An arginine juts from a helix of the target, a YafQ family toxin of a type II toxin-antitoxin system from Parasutterella. Lysines flank it, and beside this positive ridge lie a short loop and a hydrophobic patch. The binder is an antibody Fv.

Target sequence: MKVKISPSFKKDLKKARKSGRSIGHLEEVINQIQNGCLDPKWKDHPLVGHWVPHRELHLASDFLLVYRIEAGAIVLSRLGSHSELFNKVKR

Starting design: VH: QVQLVQSGAEVKKPGASVKVSCKGSGYTFTDDYIHWVRQAPGQRLEWIGEIDPDDGVTYYNQKFKGRVTLTVDISASTAYMELSSLRSEDTAVYYCARGTFADSLILTLDVWGQGTLVTVSS VL: DVVMTQSPLSLPVTPGEPASISCRSSQSLVNRFGFTDLNWYLQKPGQSPQLLIYGASNRFSGVPDRFSGSGSGTDFTLKISRVEAEDVGVYYCMQNRQRTATFGQGTKVEIK

In silico complex, binder last:
Amino acid sequence: MKVKISPSFKKDLKKARKSGRSIGHLEEVINQIQNGCLDPKWKDHPLVGHWVPHRELHLASDFLLVYRIEAGAIVLSRLGSHSELFNKVKR
Amino acid sequence: QVQLVQSGAEVKKPGASVKVSCKGSGYTFTDDYIHWVRQAPGQRLEWIGEIDPDDGVTYYNQKFKGRVTLTVDISASTAYMELSSLRSEDTAVYYCARGTFADSLILTLDVWGQGTLVTVSS
Amino acid sequence: DVVMTQSPLSLPVTPGEPASISCRSSQSLVNRFGFTDLNWYLQKPGQSPQLLIYGASNRFSGVPDRFSGSGSGTDFTLKISRVEAEDVGVYYCMQNRQRTATFGQGTKVEIK
């Protein structure tokens, strides 16, 4: 299963790099998803609404990976805290 | 296709400044970093610094901090490197390179400009 | 700064024979993400550097499979299984485990 990175994920990675956040579990999680053996400790679950068919899991306390499976590839969509990813208000 | 095109060669006197441009095309300029690297004659490659065009945030090799300034003009898809208080040992070819994350999440310099020779002589 | 040390600095080769270049770092290049921040570049005569290998062992797009990288931690190797005339130039290892990237001295590969 191939791994693809969205433009939004690239921006999230840049931000994580600047803030010094530990994402040491990313490789482990990606390998587990590729092998179909995702550990329940990551609290993987589907997202709803306009996020469908994305899934979310927890790399650490308040540090989330948003991804989807598409045509035999893992698409990494977003990375960050819950407020960074979901606390957008449209006016 | 992704390209980085740099400004032409420069000849400068000691104490002057030089500003090298690097124009990106074939990709979304704000998606990826621009890195600057130089190579003095017969010497190894030496990393100068990086800039994120999206927010203008820079990081410099401490060797050059205080003498180097990296900037971008997003509307022109162009990055600039300015080096001040030039010395003869600053004579080198100056490269820009695109810094991007590969599919393995490793930051790489995957596309390089053609290089700009800066000669500092009295 | 992380010191990168290449060996040998000059490597004359006979076409069709294998070549091997060593690169050592003064500290581990395994990053906080679990990946190895070691890349290899080739600078052909009169050209800009070009990416060959990233993450110690991954070939960049379009790089022939005669090039391979290996190693972990602090010791890395680039191998060319059968050297061709177009492979001449200077090979550099580069680390970006620290934000200030550093390069090895370069290994000049040339036909003898």
């Amino acid at each position: 299963m191939k791994v693809k990175i969205s433009p939004s994920f690239k921006k999230d990675l840049k931000k994580a790099r600047k803030s010094g956040r530990s994402i040491g579990h990313l490789e482990e999680v990606i390998n587990q998803i590729q092998n179909g053996c995702l550990d329940p400790k990551w609290k993987d679950h589907p997202l709803v609404g306009h996020w469908v068919p994305h899934r979310e899991l927890h790399l650490a306390s308040d540090f989330l990976l948003v991804y989807r499976i598409e045509a035999g590839a893992i698409v990494l969509s977003r990375l960050g805290s819950h407020s960074e990813l979901f606390n957008k208000v449209k006016r | 296709q992704v390209q980085l095109v740099q400004s032409g060669a420069e000849v400068k006197k000691p104490g002057a400044s030089v500003k090298v441009s690097c124009k990106g095309s074939g990709y979304t300029f704000t998606d990826d970093y621009i890195h600057w690297v130089r190579q003095a004659p017969g010497q190894r490659l030496e990393w100068i610094g990086e800039i994120d065009p999206d927010d203008g945030v820079t990081y410099y090799n401490q060797k050059f901090k205080g003498r180097v300034t990296l900037t971008v003009d997003i509307s022109a898809s162009t990055a600039y490197m300015e080096l001040s208080s030039l010395r003869s040992e600053d004579t080198a070819v100056y490269y820009c390179a695109r810094g991007t994350f590969a599919d393995s999440l490793i930051l790489t310099l995957d596309v390089w400009g053609q290089g700009t020779l800066v000669t500092v002589s009295s | 700064d992380v010191v990168m040390t290449q060996s040998p600095l000059s490597l004359p080769v006979t076409p069709g024979e294998p070549a091997s270049i060593s690169c050592r770092s003064s500290q581990s290049l395994v990053n906080r993400f679990g990946f190895t921040d070691l890349n290899w570049y080739l600078q052909k005569p009169g050209q800009s550097p070009q990416l060959l290998i990233y993450g110690a062992s991954n070939r960049f797009s379009g790089v022939p499979d005669r090039f391979s990288g290996s190693g972990s931690g602090t010791d890395f190797t680039l191998k060319i299984s059968r050297v061709e005339a177009e492979d001449v130039g200077v090979y550099y290892c580069m680390q970006n485990r620290q934000r200030t990237a550093t390069f090895g001295q370069g290994t000049k590969v040339e036909i003898k």

Every structure and every verdict on binding here comes from computation, not experiment. The prefixes H: and L: mark the antibody's heavy and light chains, and target residues have no prefix. Numbering runs sequentially along each chain.

At the start, the central arginine, R17, forms a salt bridge with H:E50 and a hydrogen bond with H:Y33. H:D32 pairs with K10, H:D52 with K14 and K18, and H:D55 with K18. CDR-H3 reaches the hydrophobic patch, while CDR-L1 lies along the loop around I23.

The first variant is H:V57->A, in CDR-H2, where the valine only grazes K18. Predicted binding is far weaker than for the starting design, which remains the running best. No reliable pose emerges, and so slight a contact does not explain so large a loss.

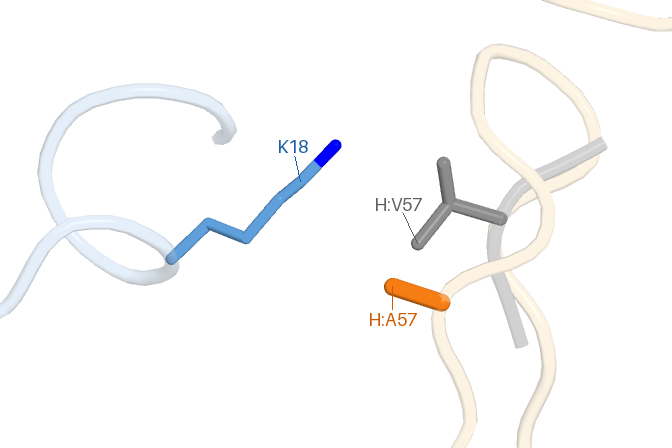
H:V57->A near K18, with the old side chain in gray, the new one in orange and the target in blue. In every panel, a dashed line is a polar contact in that particular model; a bond that most other predictions lack is treated as absent in the text.

H:D52->W + H:F101->Q replaces the aspartate that bridges K14 and K18, along with the CDR-H3 ring resting on L13. The pair is predicted to destabilize the complex greatly, and the antibody cannot be placed with confidence. Losing a complementary charge, a hydrophobic contact or both could be responsible.

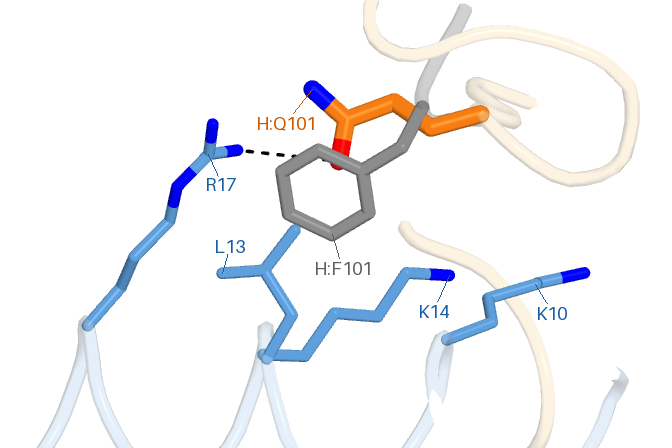
H:F101->Q with target residues K10, L13, K14 and R17.

In H:L105->G, the affected CDR-H3 leucine sits against I5, F9, L26 and L76 of the hydrophobic patch. Predicted binding is stronger, and this variant becomes the running best. Glycine merely brushes L13, and H:D52 loses its salt bridge to K18, but CDR-L1 gains contacts. L:R32 hydrogen-bonds to the backbone of A16, L:F33 makes a backbone hydrogen bond with L26, and L:F35 leans on L26. Leucine looks well matched to the patch, yet its bulk may keep the neighboring loop from settling.

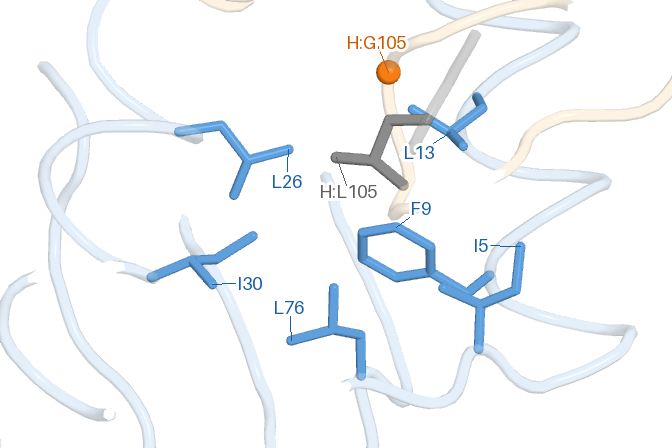
H:L105->G among target residues I5, F9, L13, L26, I30 and L76.

Next comes H:S104->N + L:R32->N + L:F35->K. The CDR-H3 serine touches F9. In CDR-L1, the arginine lies against G20 and S22 and hydrogen-bonds to the backbone of A16, R17, I23 and G24, while the phenylalanine covers L26 and E27. The result is a poorer predicted binder. H:N104 and L:K35 both meet E27, L:N32 only skims the loop, and L:F33 loses contacts with L13, A16 and L26. A loosened CDR-L1 is a plausible cause, though no single replacement can be blamed.

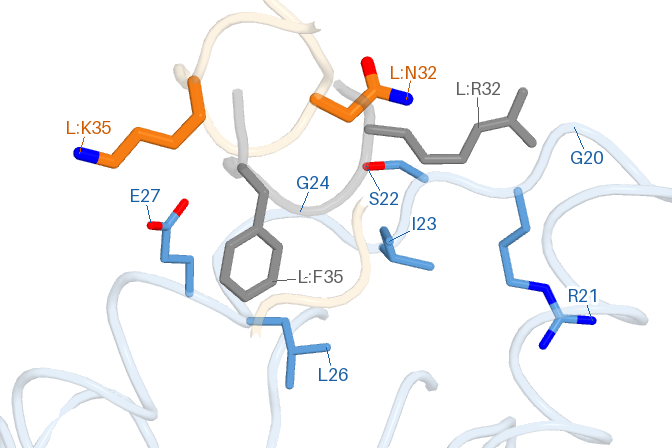
L:R32->N + L:F35->K beside target residues G20 to G24, L26 and E27.

L:R32->T + L:F33->M + L:F35->N changes the same two CDR-L1 residues plus L:F33, which contacts L13, A16, I23 and L26 and makes backbone hydrogen bonds to the target. Together they are predicted to diminish binding. In a shifted pose, L:T32 finds no lasting partner, L:M33 lies over S22 and G24 with a backbone hydrogen bond to H25, and L:N35 bonds to the G24 backbone. The hydrogen bond from H:T100 to K10 disappears. The new contacts apparently fail to repay the lost packing and hydrogen bonds.

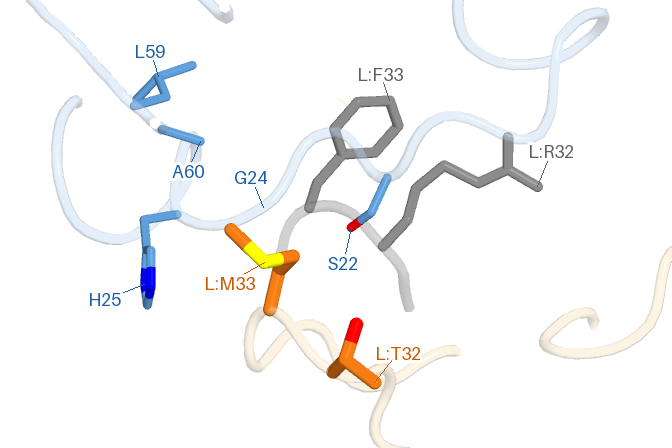
L:F33->M + L:R32->T near target residues S22, G24 and H25, with the old binder overlaid on the new pose.

H:E50->D + L:F35->N shortens the CDR-H2 acid paired with R17 and removes the ring over L26 and E27. Predicted binding is much weaker, with no dependable pose to inspect. Aspartate keeps the charge but may not reach R17, although the light-chain replacement could also contribute.

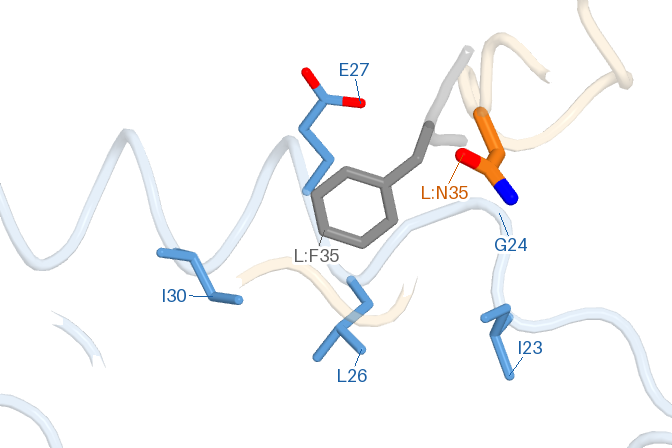
L:F35->N with target residues I23, G24, L26, E27 and I30.

H:D52->W + H:S104->R + L:G34->R enlarges an aspartate paired with K14, the serine on F9, and a CDR-L1 glycine in faint contact with I23, G24 and E27. This variant is predicted to destabilize the complex. The pose moves, with H:W52 against K11 and K14, H:R104 touching I30 and hydrogen-bonding to N31 and Q34, and L:R34 hardly engaged. H:D55 switches from K18 to K14, and H:D31 loses its backbone hydrogen bond to K14. The added bulk probably disturbs the polar network around the lysines.

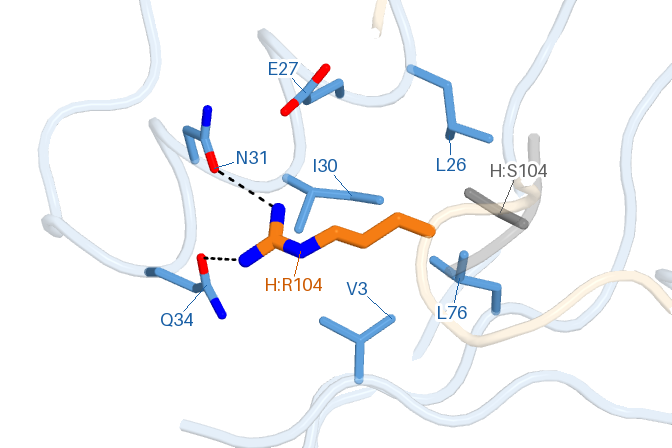
H:S104->R with target residues including I30, N31 and Q34.

With H:F101->L + L:R32->N, the ring on L13 and the arginine along the target's backbone both give way to smaller side chains. This is a far poorer predicted binder, and its placement is uncertain. Weakening CDR-H3 and CDR-L1 at once may leave too little to orient the antibody.

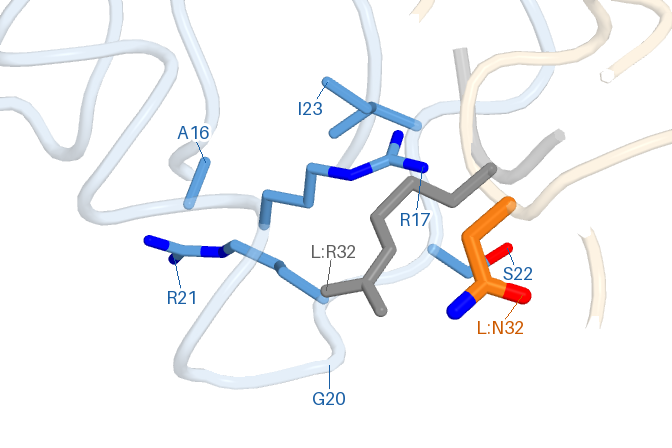
L:R32->N beside target residues A16, R17 and G20 to I23.

H:Y33->F + H:F101->L again replaces the ring on L13, and also removes the hydroxyl from the CDR-H1 tyrosine that lies on K14 and hydrogen-bonds to R17. Predicted binding is weaker. The antibody shifts so that H:F33 contacts K14, R17 and K18, and H:L101 contacts L13, R17 and I23. K10 gains a salt bridge with H:D31 but loses its bonds to H:D32 and H:T100. Broader nonpolar contact seems a poor trade for well-placed polar bonds, including the one to R17.

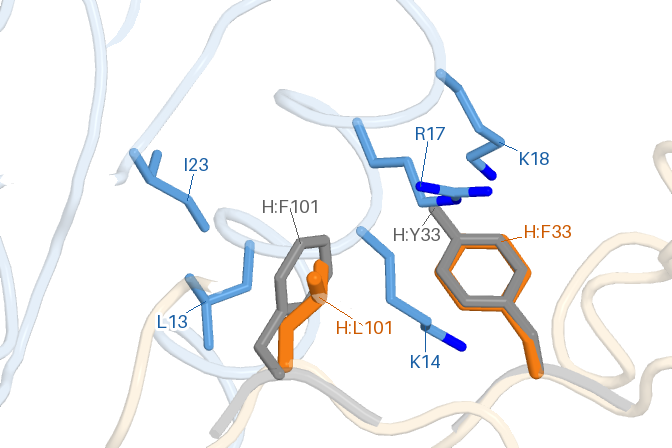
H:F101->L + H:Y33->F near target residues L13, K14, R17, K18 and I23, with the old binder overlaid on the new pose.

H:T100->N + H:S104->N + L:D37->Y alters the CDR-H3 threonine bonded to K10, the serine on F9, and a CDR-L1 aspartate without a persistent target contact. The combination is predicted to boost binding, and all three replacements join the running best. In the adjusted pose, H:N100 keeps the K10 hydrogen bond, H:N104 makes one to E27, and L:Y37 still has no regular partner. H:D52 regains its K18 salt bridge and H:D103 reaches V3, while L:R32 lets go of A16, R17 and G20.

The amide's bond to E27 may help. However, H:S104->N also appears in an earlier, poorer variant, where it touches E27 without that bond, so the credit stays with the set.

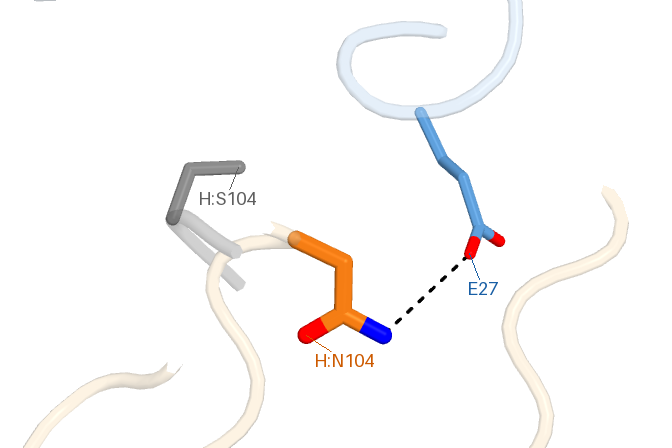
H:S104->N beside target residue E27, with the old binder overlaid on the new pose.

In L:G34->L + L:R99->E, the glycine grazes E27, and the CDR-L3 arginine rests against R17 despite their like charges. The variant is predicted to diminish binding. Neither new side chain holds on to the target, and H:D52 loses its salt bridge to K18. Reversing a charge looks attractive on paper, but here it seems to give up packing without creating an ion pair.

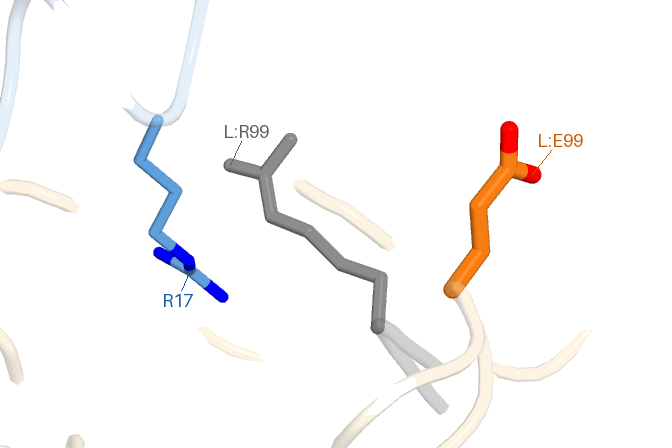
L:R99->E with target residue R17.

H:Y33->N + L:F33->L + L:F35->Y concerns three aromatic residues. The heavy-chain tyrosine engages K14 and R17, L:F33 now covers S22, G24 and H25, and L:F35 touches I23, L26 and E27. A poorer predicted binder results. L:Y35 adds hydrogen bonds to the backbone of G24, L26 and E27, but H:N33 scarcely reaches the helix and L:L33 retains only G24. Losing two rings probably outweighs the new bonds.

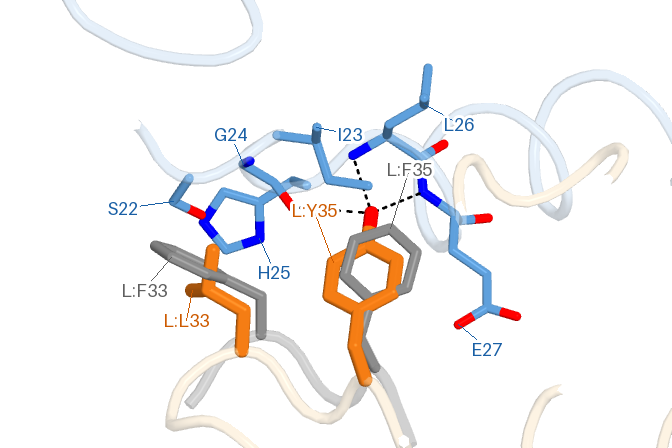
L:F35->Y + L:F33->L along target residues S22 to E27.

H:V57->E + L:F35->V replaces a valine that now has no stable target contact, together with the ring on I23, L26 and E27. The pair is predicted to stabilize the complex and is carried into the running best. H:E57 lies against K18, and L:V35 keeps only I23. Elsewhere, H:Y33 gains contact with K18, and H:F101 and H:L107 close on R17. Glutamate suits the positive ridge even without a salt bridge, and the smaller valine may allow a closer fit, but their effects cannot be separated.

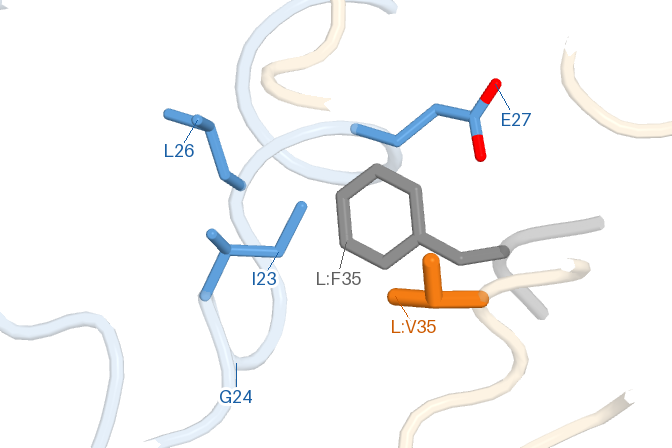
L:F35->V with target residues I23, G24, L26 and E27.

H:E57->D + H:G105->V shortens the acid on K18 and adds a side chain where glycine lightly meets L13, I23 and L26. Predicted binding is far weaker. H:D57 still touches K18 and H:V105 presses on I23 and L26, but H:Y33 loses K18 and H:F101 loses K14 and R17. As with leucine, bulk at H:105 may hold the antibody out of position, though the shorter acid could share the blame.

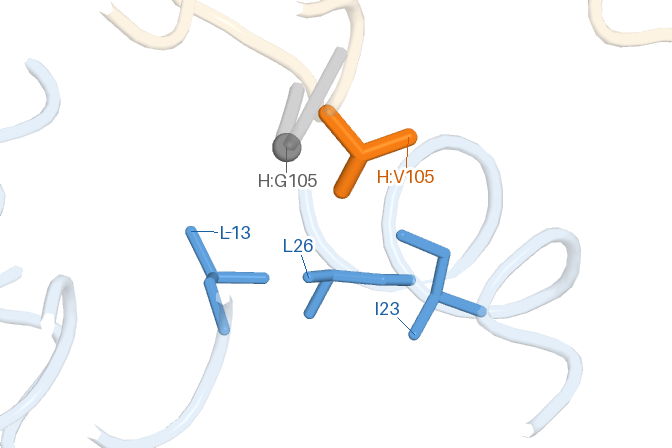
H:G105->V among target residues L13, I23 and L26.

H:T30->Y changes a CDR-H1 residue that hydrogen-bonds to K14 through its backbone. Predicted binding is essentially unchanged, and the running best keeps threonine. Tyrosine makes the same bond, which presumably depends little on the side chain.

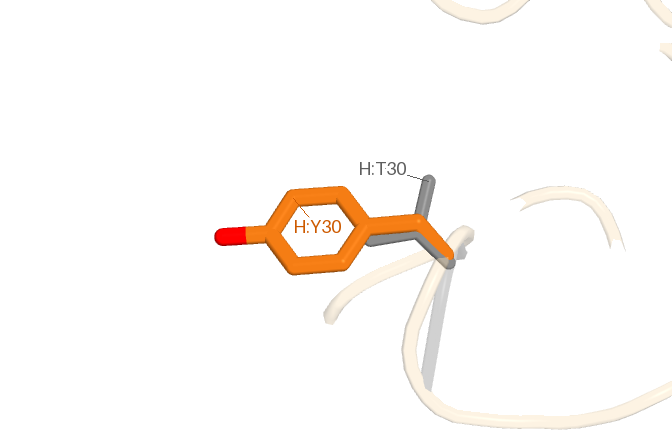
H:T30->Y, with no target residue near enough to be drawn.

H:E57->V + H:G105->L + L:R99->K alters the glutamate on K18, the glycine by the hydrophobic patch and the arginine against R17. These replacements are predicted to destabilize the complex severely. H:V57 still touches K18, H:L105 nestles against I5, L26, I30 and L76, and CDR-L1 gains hydrogen bonds to E27. However, L:K99 keeps the like charge near R17 without the packing, and H:E50 loses its salt bridge to R17. Filling the patch again appears to cost contacts elsewhere, although all three replacements may contribute.

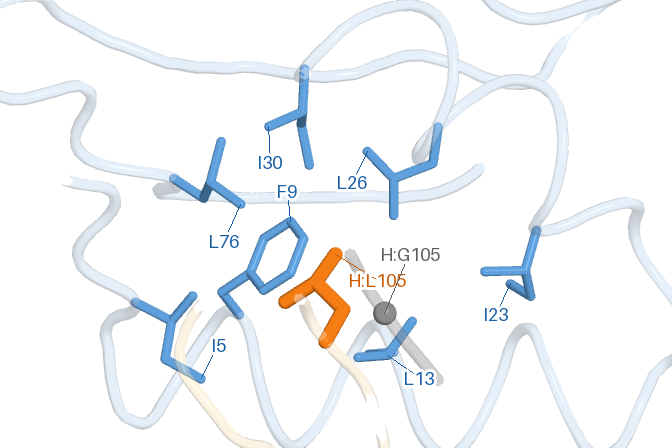
H:G105->L with target residues including I5, L26, I30 and L76.

The best design overall carries H:V57->E + H:T100->N + H:S104->N + H:L105->G + L:F35->V + L:D37->Y. It is a far better predicted binder than the start, and its interface is modelled with confidence.

Final design: VH: QVQLVQSGAEVKKPGASVKVSCKGSGYTFTDDYIHWVRQAPGQRLEWIGEIDPDDGETYYNQKFKGRVTLTVDISASTAYMELSSLRSEDTAVYYCARGNFADNGILTLDVWGQGTLVTVSS VL: DVVMTQSPLSLPVTPGEPASISCRSSQSLVNRFGVTYLNWYLQKPGQSPQLLIYGASNRFSGVPDRFSGSGSGTDFTLKISRVEAEDVGVYYCMQNRQRTATFGQGTKVEIK

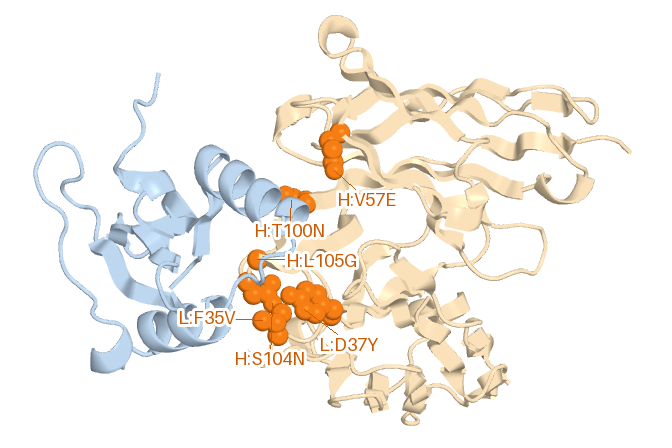
The whole final complex, with the target in pale blue, the binder in pale orange and side chains that differ from the start as orange spheres.

Against this target, the predictions favor an acidic heavy-chain surface along the basic helix: H:D32 at K10, H:E50 at R17, H:D52 at K14 and K18, and H:D55 and H:E57 at K18. They also favor keeping the rings of H:Y33 and H:F101 against that helix and L:F33 on the adjoining loop. Asparagines at H:100 and H:104 supply hydrogen bonds to K10 and E27, and a small hydrophobic residue at L:35 suffices for I23. Most of these preferences rest on combined replacements or on modelled contacts alone.

Single replacements give the clearest guidance: glycine is favored over leucine at H:105, alanine is disfavored at H:57, and H:30 tolerates tyrosine. More broadly, the predictions argue against filling the hydrophobic patch from H:105, shortening or removing the acids, stripping several CDR-L1 contacts at once, and replacing L:R99 merely because its charge matches that of R17.